# Binding a helical patch on UDP-2,3-diacylglucosamine hydrolase

The target, UDP-2,3-diacylglucosamine hydrolase: MQRFFIADIHLNDNEPVITTGFLAFIEKLPESCELYILGDLFDYWIGDDEYSSLHQKIAGALSDLSRRGINVFFIHGNRDFLIGQHFAEQCQMQILPELSLIDKKSSPLLVLHGDLLCTDDKSYQKFRRKMHNHWLQRLFLMLPMMIRRKIANKLRGESQQYNSRKSEKIMDVNQQAVSTMMQQFQAHTMIHGHTHKPAIHSFKINNIEVKRMVLGAWHDGINFIFQDSQGRFQLYLLSLNINELITTFDQSILNKA

The starting minibinder: DYDEDALRKLVRDQLKEQEGKNPDDDYALYRAYNELMEKGYENGYTKEQIEDVIVLEFEELLQ

Predicted starting complex, target first:
């Protein structure tokens, strides 16, 4: 089984180059692989009932993957935690628990968005617990669309005329939180996003070698983690240049299939 | 000009009244919103005032 892991695409109407890169990426995916989207597919989400031509285009493209035997899995991020079952069905993707184990019986792989690991940011963790409160989510979703937009814009610190991705400061993960979580799930491999600091970290927990692999944000380029059929992982950090994506798939990934 | 603190309390109390009463029933949630707006109007507030306070109360709940 070949697997692809992405996160922090932050699709939005103001950056069509990211949308183009995303569509090119999913077009190159080999048949019968798995795609894991570890959150923040969209820059924000205020309900499955919001009409957006971007949302429909992405849902159509993801839905087409099922005809190629590609299974798509989604974990909520901090920007799109309100993606619900209606949109997931449009995409033909499965929403996973926020902490998910893959290959539980052989080589457990822990996947998550990653914001849970940023425990040094206590005010964010308090906000996060509220974001994941089902009752508050349902109350928010009962509001008229215009009011939901006003709330979302105010929480992002945006004025009516201004939108900036760079206003958000992202703290790195706490290493003790990482170690505790990997031990709790008995996982020697972890993949997450959120921090926008792509890298592969190798270290020891109780003399056992473990890996934490971090996905980057797509405003910095097309990036993903590939797991080949032998279970080996590789992090790819590409530009938003579609020719580089095609060359990488043809020379490095599809030759391994 | 209006008593924002009084309206914020009214909105907060109405939101709390829904806690534990609302199953996964979209119609009940829609009625809860309409009842909140009616309570606001009955106490002399405008639509804009109530909506602005709803924004403030949700921001506070999530902060």
């Amino acid at each position: 089984m070949q697997r692809f892991f992405i996160a922090d695409i932050h699709l939005n109407d103001n950056e069509p180059v990211i949308t183009t890169g995303f569509l090119a990426f999913i077009e190159k995916l080999p048949e019968s692989c798995e795609l894991y989207i570890l959150g923040d597919l969209f820059d924000y989400w205020i309900g499955d009932d919001e009409y957006s031509s971007l949302h429909q285009k992405i849902a159509g493209a993801l839905s087409d993957l099922s005809r190629r035997g590609i299974n798509v899995f989604f974990i909520h991020g901090n920007r799109d935690f309100l993606i619900g079952q209606h949109f997931a069905e449009q995409c033909q993707m499965q929403i996973l628990p926020e902490l998910s184990l893959i290959d539980k019986k052989s080589s457990p792989l822990l996947v998550l968005h990653g914001d849970l690991l940023c425990t040094d940011d206590k005010s964010y963790q308090k906000f996060r617990r509220k974001m994941h409160n089902h009752w508050l989510q349902r109350l928010f979703l009962m509001l008229p669309m215009m009011i939901r937009r006003k709330i979302a814009n105010k929480l992002r610190g945006e004025s009516q005329q201004y939108n900036s991705r760079k206003s958000e400061k992202i703290m790195d993960v706490n290493q003790q939180a990482v170690s505790t979580m990997m031990q709790q799930f008995q996982a020697h491999t972890m993949i997450h996003g959120h921090t926008h600091k792509p890298a592969i970290h190798s270290f020891k927990i109780n003399n056992i070698e473990v890996k934490r692999m971090v996905l980057g944000a797509w405003h910095d380029g097309i990036n993903f983690i590939f797991q080949d059929s032998q279970g080996r992982f590789q992090l790819y950090l590409l530009s938003l240049n579609i020719n580089e994506l095609i060359t990488t798939f043809d020379q490095s990934i599809l030759n391994k299939a | 000009d209006y008593d924002e603190d009084a309206l914020r309390k009214l909105v907060r109390d109405q939101l709390k009244e829904q806690e534990g009463k609302n199953p996964d029933d979209d119609y009940a949630l829609y009625r809860a919103y309409n009842e909140l707006m009616e309570k606001g109007y009955e106490n002399g507030y405008t639509k804009e005032q109530i909506e602005d306070v709803i924004v403030l109360e949700f921001e506070e709940l999530l902060q």

The site is mostly helical. Its hydrophobic residues, including Trp135, Leu139, Phe140, Ile147 and Ile151, lie among the basic Lys130, Arg138, Lys150 and Lys154. The binder has 63 residues, so every higher number belongs to the target.

All structures and changes in binding here are computed, not measured. Each mutant is compared with its parent, the best design so far.

## Around target Trp135 and Arg138

What does Q18I+E19R+V55L do? In the binder's first helix, Gln18 grazes target Trp135 and Leu139, and Glu19 rests against Trp135. Val55, in the third helix, meets Lys150 and Ile151.

Predicted affinity is lower. Ile18 settles against Leu139 and Leu55 keeps valine's partners, but Arg19 only brushes Trp135. Looser packing there, or added positive charge near a basic site, may be responsible.

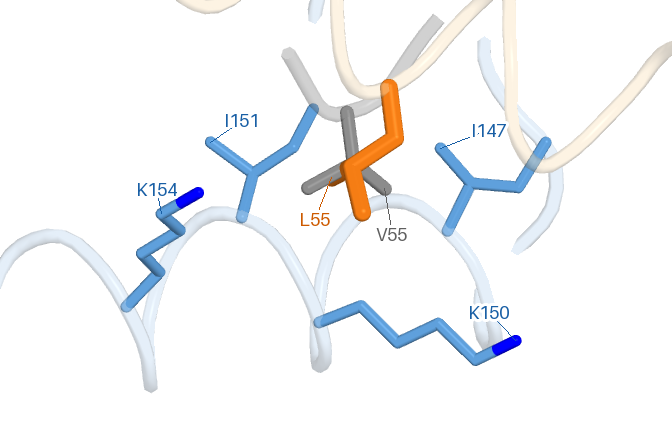
V55L, with the old side chain in gray, the new in orange, and target Ile147, Lys150, Ile151 and Lys154 in blue. Here and below, any dashes link polar atoms that lie close in one sampled model; the description keeps to bonds found in a majority of the models.

How does Q18N+E19L+K47E fare? It replaces the same two neighbors of Trp135, along with binder Lys47, which has no lasting target contact.

The mutant is predicted to impair binding. Asn18 and Leu19 both lie against Trp135, with Asn18 adding a backbone hydrogen bond. Elsewhere, binder Asp52 gains a salt bridge to Lys150 and Leu56 meets Lys154. These gains leave the decline unexplained.

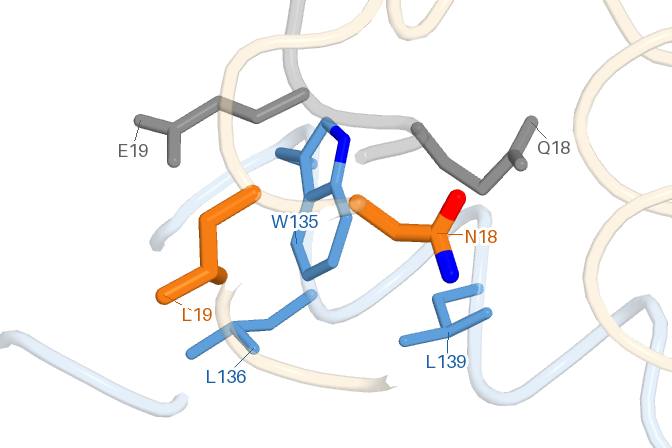
Q18N+E19L beside target Trp135, Leu136 and Leu139.

What follows from L29Y+Y33F+Q63S? In the second helix, Leu29 touches target Arg138 and Met142, while Tyr33 covers Leu143, Pro144 and Ile147. The terminal Gln63 skims Lys126 and Lys130.

Predicted affinity is about the same, and the parent stays. Tyr29 adds Leu139, Phe33 keeps tyrosine's partners, and Ser63 makes a backbone hydrogen bond to Lys130. The hydroxyl of Tyr33 seems dispensable in this combination.

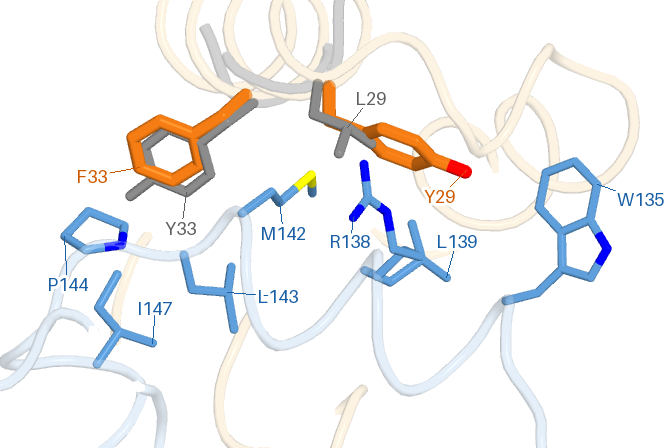
L29Y+Y33F with target Arg138, Leu139, Met142, Leu143, Pro144 and Ile147.

What about E19K+L29E+I54L? Glu19 contacts target Trp135, Leu29 contacts Arg138 and Met142, and Ile54 in the third helix sits against Leu143.

Predicted affinity drops, and the binder cannot be placed reliably. With no contacts to inspect, the cause remains open.

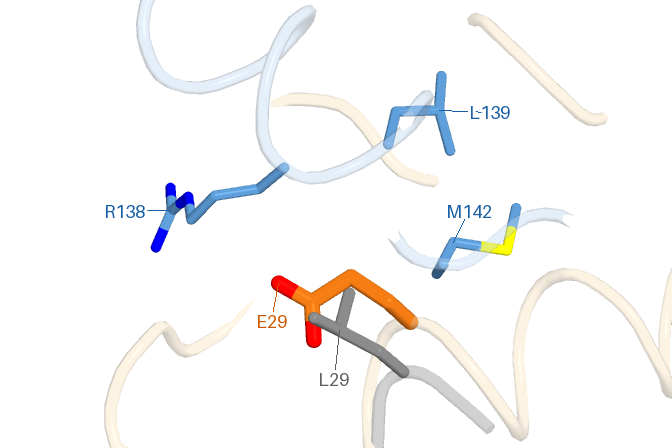
L29E near target Arg138, Leu139 and Met142.

## The binder's third helix and its neighbors

How does E19G+L56F+F58S compare? Glu19 lies on target Trp135, Leu56 grazes Lys154, and Phe58 nestles among Leu139, Phe140, Leu143 and Ile151.

Predicted affinity is far lower, with no dependable model of the complex. A small, polar serine probably cannot fill the hydrophobic space that Phe58 occupies, though glycine may also destabilize the first helix.

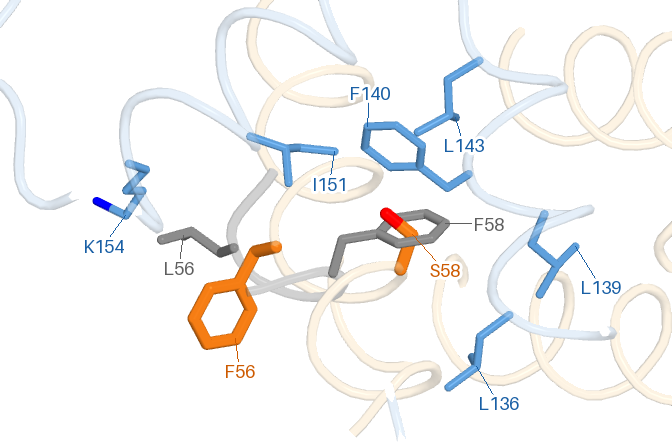
L56F+F58S overlaid on the parent's pose, with target Leu139, Phe140, Leu143, Ile151 and Lys154.

What happens with L29E+E60A+L61I? Leu29 leans on target Arg138 and Met142, Glu60 has no regular partner, and Leu61 makes a backbone hydrogen bond to Lys130.

Predicted binding is essentially unchanged, so the parent is kept. Glu29 forms a salt bridge with Arg138 and still touches Met142, while Ile61 retains the hydrogen bond and adds Leu136. Charge pairing may compensate for losing leucine, which suggests that L29E alone does not explain the result for E19K+L29E+I54L.

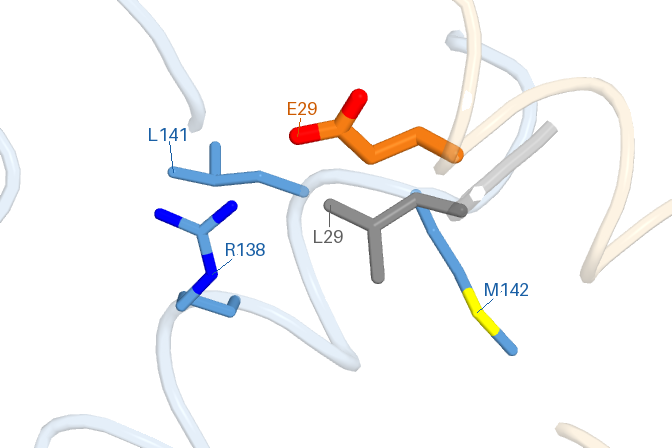
L29E with target Arg138, Leu141 and Met142.

Where does Q18M+Y33F+V55L land? Gln18 brushes target Trp135 and Leu139, Tyr33 spans Leu143, Pro144 and Ile147, and Val55 meets Lys150 and Ile151.

These mutations are predicted to impair binding. Met18 remains marginal and Leu55 keeps the same partners, but Phe33 holds only Pro144, and Leu29 loses Arg138. Both V55L mutants fall behind, so the larger leucine may displace the binder, although both also alter position 18.

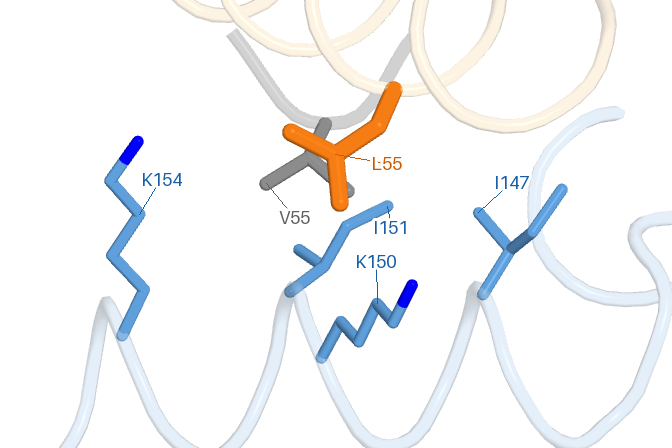
V55L among target Ile147, Lys150, Ile151 and Lys154.

What is the effect of D52T+E59D+L62Y? Along the third helix, Asp52 skims target Lys150, Glu59 lies against Lys154 in a salt bridge, and Leu62 touches Phe127.

The mutant has lower predicted affinity. Thr52 makes no stable contact, and Tyr62 shifts to Leu136 and Leu155. The shorter Asp59 still touches Lys154 but loses the salt bridge and sits near target Glu158, where repulsion plausibly contributes.

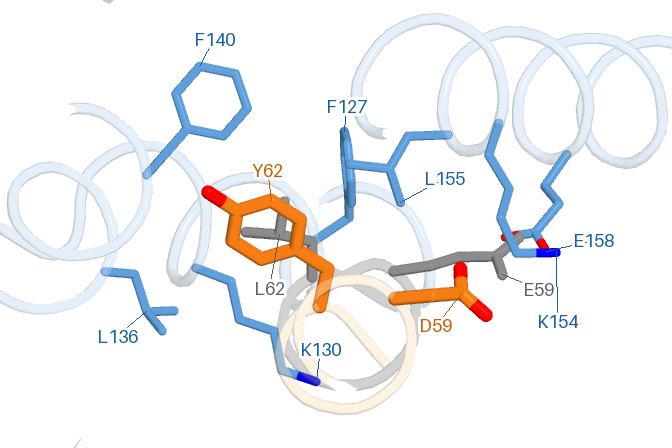
E59D+L62Y with target Phe127, Leu136, Lys154, Leu155 and Glu158.

## The edges of the patch

How does binding respond to Q18N+L29Y+L61V? Gln18 lightly contacts target Trp135 and Leu139, Leu29 rests on Arg138 and Met142, and Leu61 has its backbone bond to Lys130.

Predicted affinity falls, and the binder's placement is uncertain. L29Y was tolerated earlier, so suspicion rests more on Asn18 and Val61, both relatively poor helix formers.

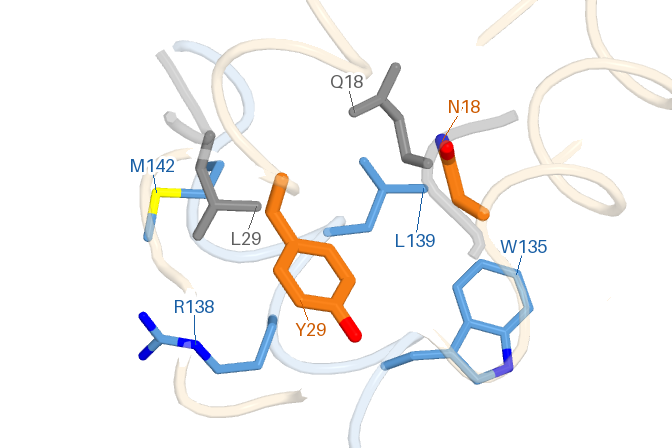
Q18N+L29Y near target Trp135, Arg138, Leu139 and Met142.

And D24E+L56Q+L61A? The binder's loop residue Asp24 grazes target His134 and Arg138, Leu56 grazes Lys154, and Leu61 hydrogen-bonds to Lys130.

This combination is predicted to impair binding severely, and no reliable arrangement emerges. The modest original contacts do not explain so large a loss. Perhaps the leucines help support the binder's fold.

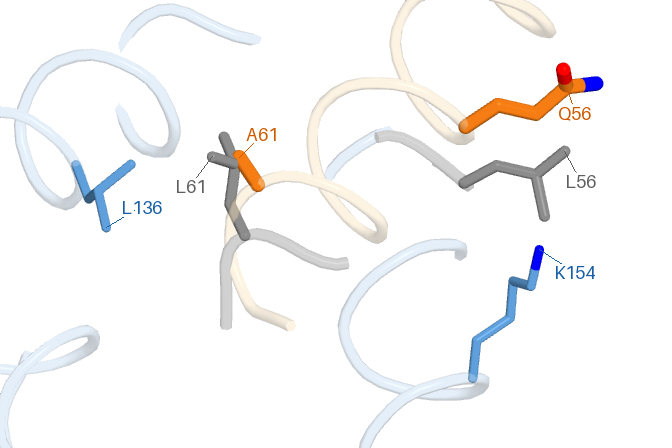
L56Q+L61A with target Leu136 and Lys154.

What comes of E19M+A32G+E59L? Glu19 touches target Trp135, Ala32 in the second helix just reaches Met142, and Glu59 pairs with Lys154.

Predicted affinity is higher, and this mutant becomes the parent. Met19 meets Leu136, Gly32 has no lasting contact, and Leu59 lies against Lys154 and Leu155. Asp52 gains a salt bridge to Lys150 and Val55 reaches Lys154, while Phe58 loses Leu143. Hydrophobic packing, including against lysine's carbon chain, may outweigh the lost Glu59 salt bridge, but no single mutation can be credited.

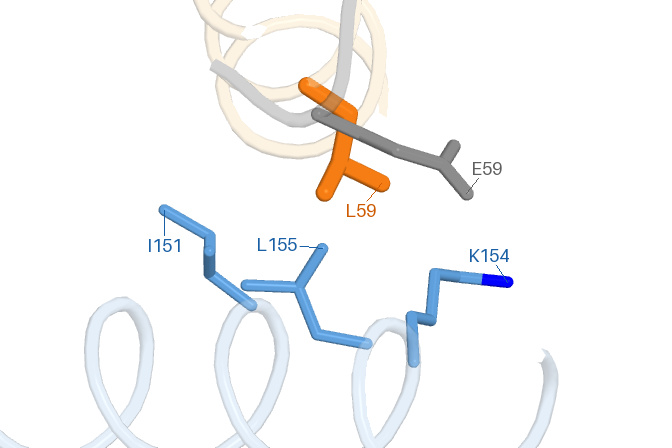
E59L beside target Ile151, Lys154 and Leu155.

On this parent, what does Q14S+Q18V+Y30K do? Gln14 has no steady partner, Gln18 brushes target Trp135, and Tyr30 brushes Met142.

The mutant is predicted to improve binding, and all three mutations carry forward. Val18 now sits against Trp135, as does Leu29, while Ser14 and Lys30 make no persistent contact. Closer packing around the tryptophan ring is a likely reason, though valine's share is not isolated.

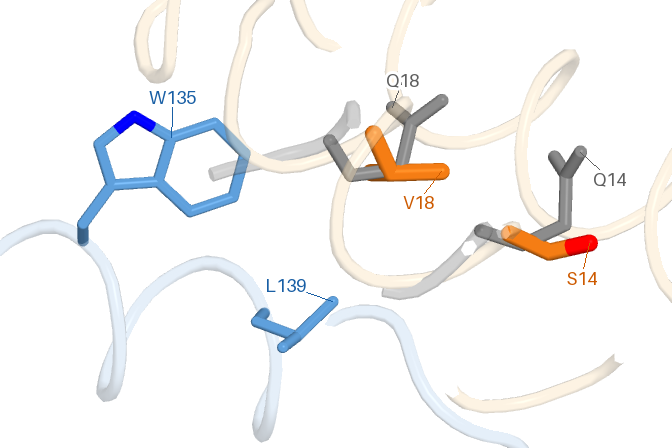
Q14S+Q18V with target Trp135 and Leu139.

## Target Ile147 and the surrounding surface

How does N22S+D26A+E51K perform? Loop residue Asn22 skims target Trp135, Asp26 forms a salt bridge with Arg138, and Glu51 rests on Ile147.

Predicted affinity is lower. Lys51 keeps Ile147, but Ser22 and Ala26 disengage. Val18 and Leu29 lose Trp135, and Met19 loses its backbone hydrogen bond to it. Asp24 takes over the pairing with Arg138, apparently without making up for these losses.

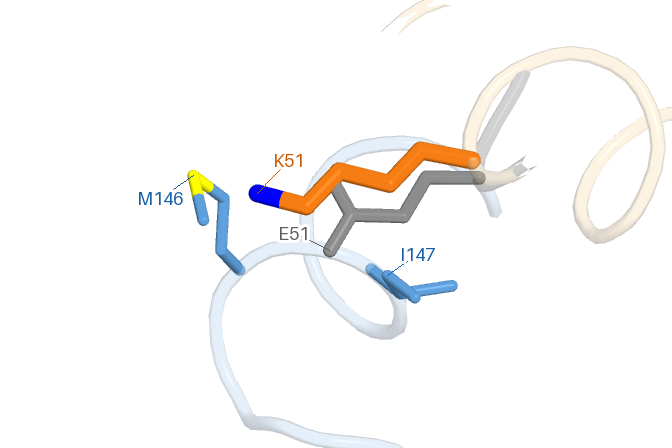
E51K next to target Met146 and Ile147.

What results from L29W+E51Y+F58Q? Leu29 touches target Trp135, Arg138 and Met142, Glu51 touches Ile147, and Phe58 fits against Leu139, Phe140 and Ile151.

Predicted affinity falls sharply. Trp29 adds Leu139 and Tyr51 adds Pro144 and Met146, but Gln58 trades Phe140 for Leu143, and Val18 and Met19 release Trp135. A polar amide among hydrophobic side chains is probably costly, consistent with the mutant containing F58S.

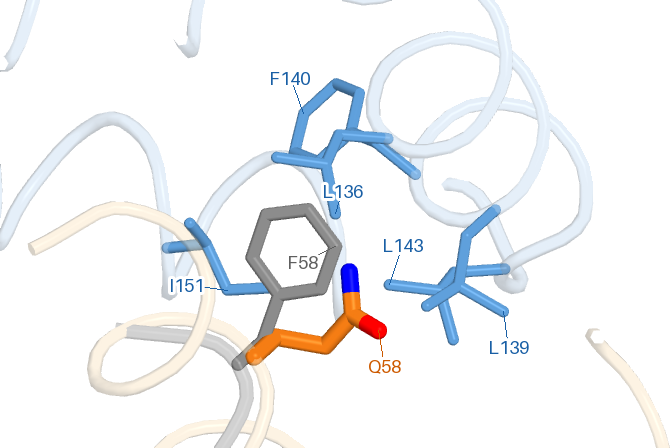
F58Q among target Leu136, Leu139, Phe140, Leu143 and Ile151.

How does V18K+E51M+L62F turn out? Val18 lies on target Trp135, Glu51 on Ile147, and Leu62 on Phe127 and Leu155.

It is predicted to impair binding greatly. Met51 adds Met146, Phe62 adds Phe140 and Phe58 regains Leu143. However, Lys18 hardly reaches Trp135, which also loses its Met19 hydrogen bond and Leu29 contact, and the Asp52 salt bridge to Lys150 breaks. Lysine may disrupt the tryptophan cluster, or the bulkier Phe62 may shift the binder.

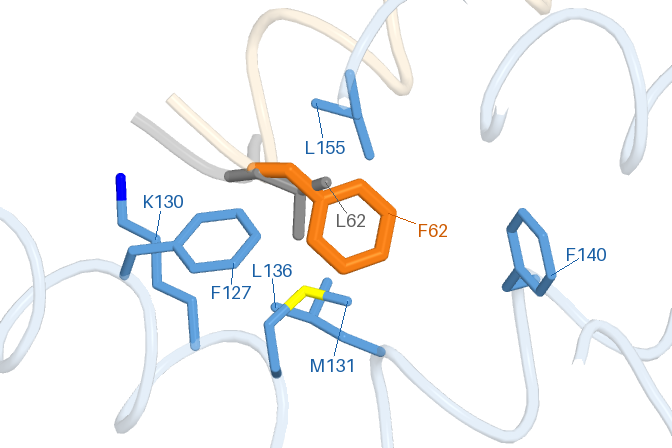
L62F with target Phe127, Leu136, Phe140 and Leu155.

## The interface as a whole

The best design carries Q14S+Q18V+E19M+Y30K+A32G+E59L. Its interface is modelled with confidence, and its predicted affinity is far higher than that of the start.

Its sequence: DYDEDALRKLVRDSLKEVMGKNPDDDYALKRGYNELMEKGYENGYTKEQIEDVIVLEFLELLQ

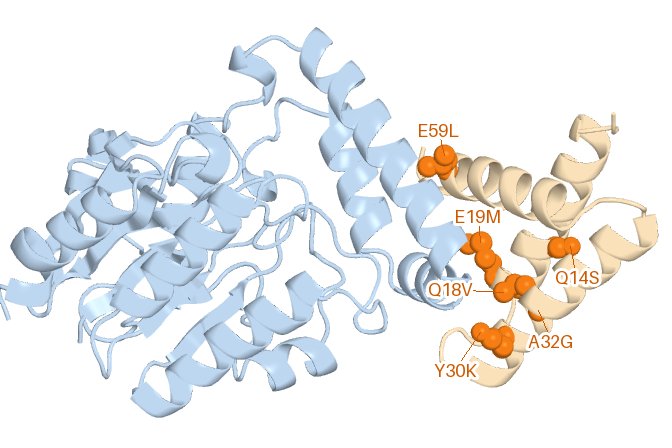
The whole complex, with the target pale blue, the binder pale orange, and side chains that differ from the start as orange spheres.

The predictions favor a binder that surrounds target Trp135 with nonpolar side chains, here Val18, Met19, Pro23 and Leu29. They also favor aromatic Phe58 against Leu139, Phe140 and Ile151, supported by compact Val55, leucines at 59 and 62, and a ring at 33 over target Leu143 and Pro144. At the margins, binder Asp26 and Asp52 pair with Arg138 and Lys150, while Leu61 and Gln63 form backbone hydrogen bonds to Lys130.

Because the mutations come in groups, the warnings are inferences. The predictions argue most strongly against polar residues at 58. They also discourage positive charge at 18 or 19, leucine at 55, aspartate at 59, and extra contacts gained at the expense of the packing around Trp135.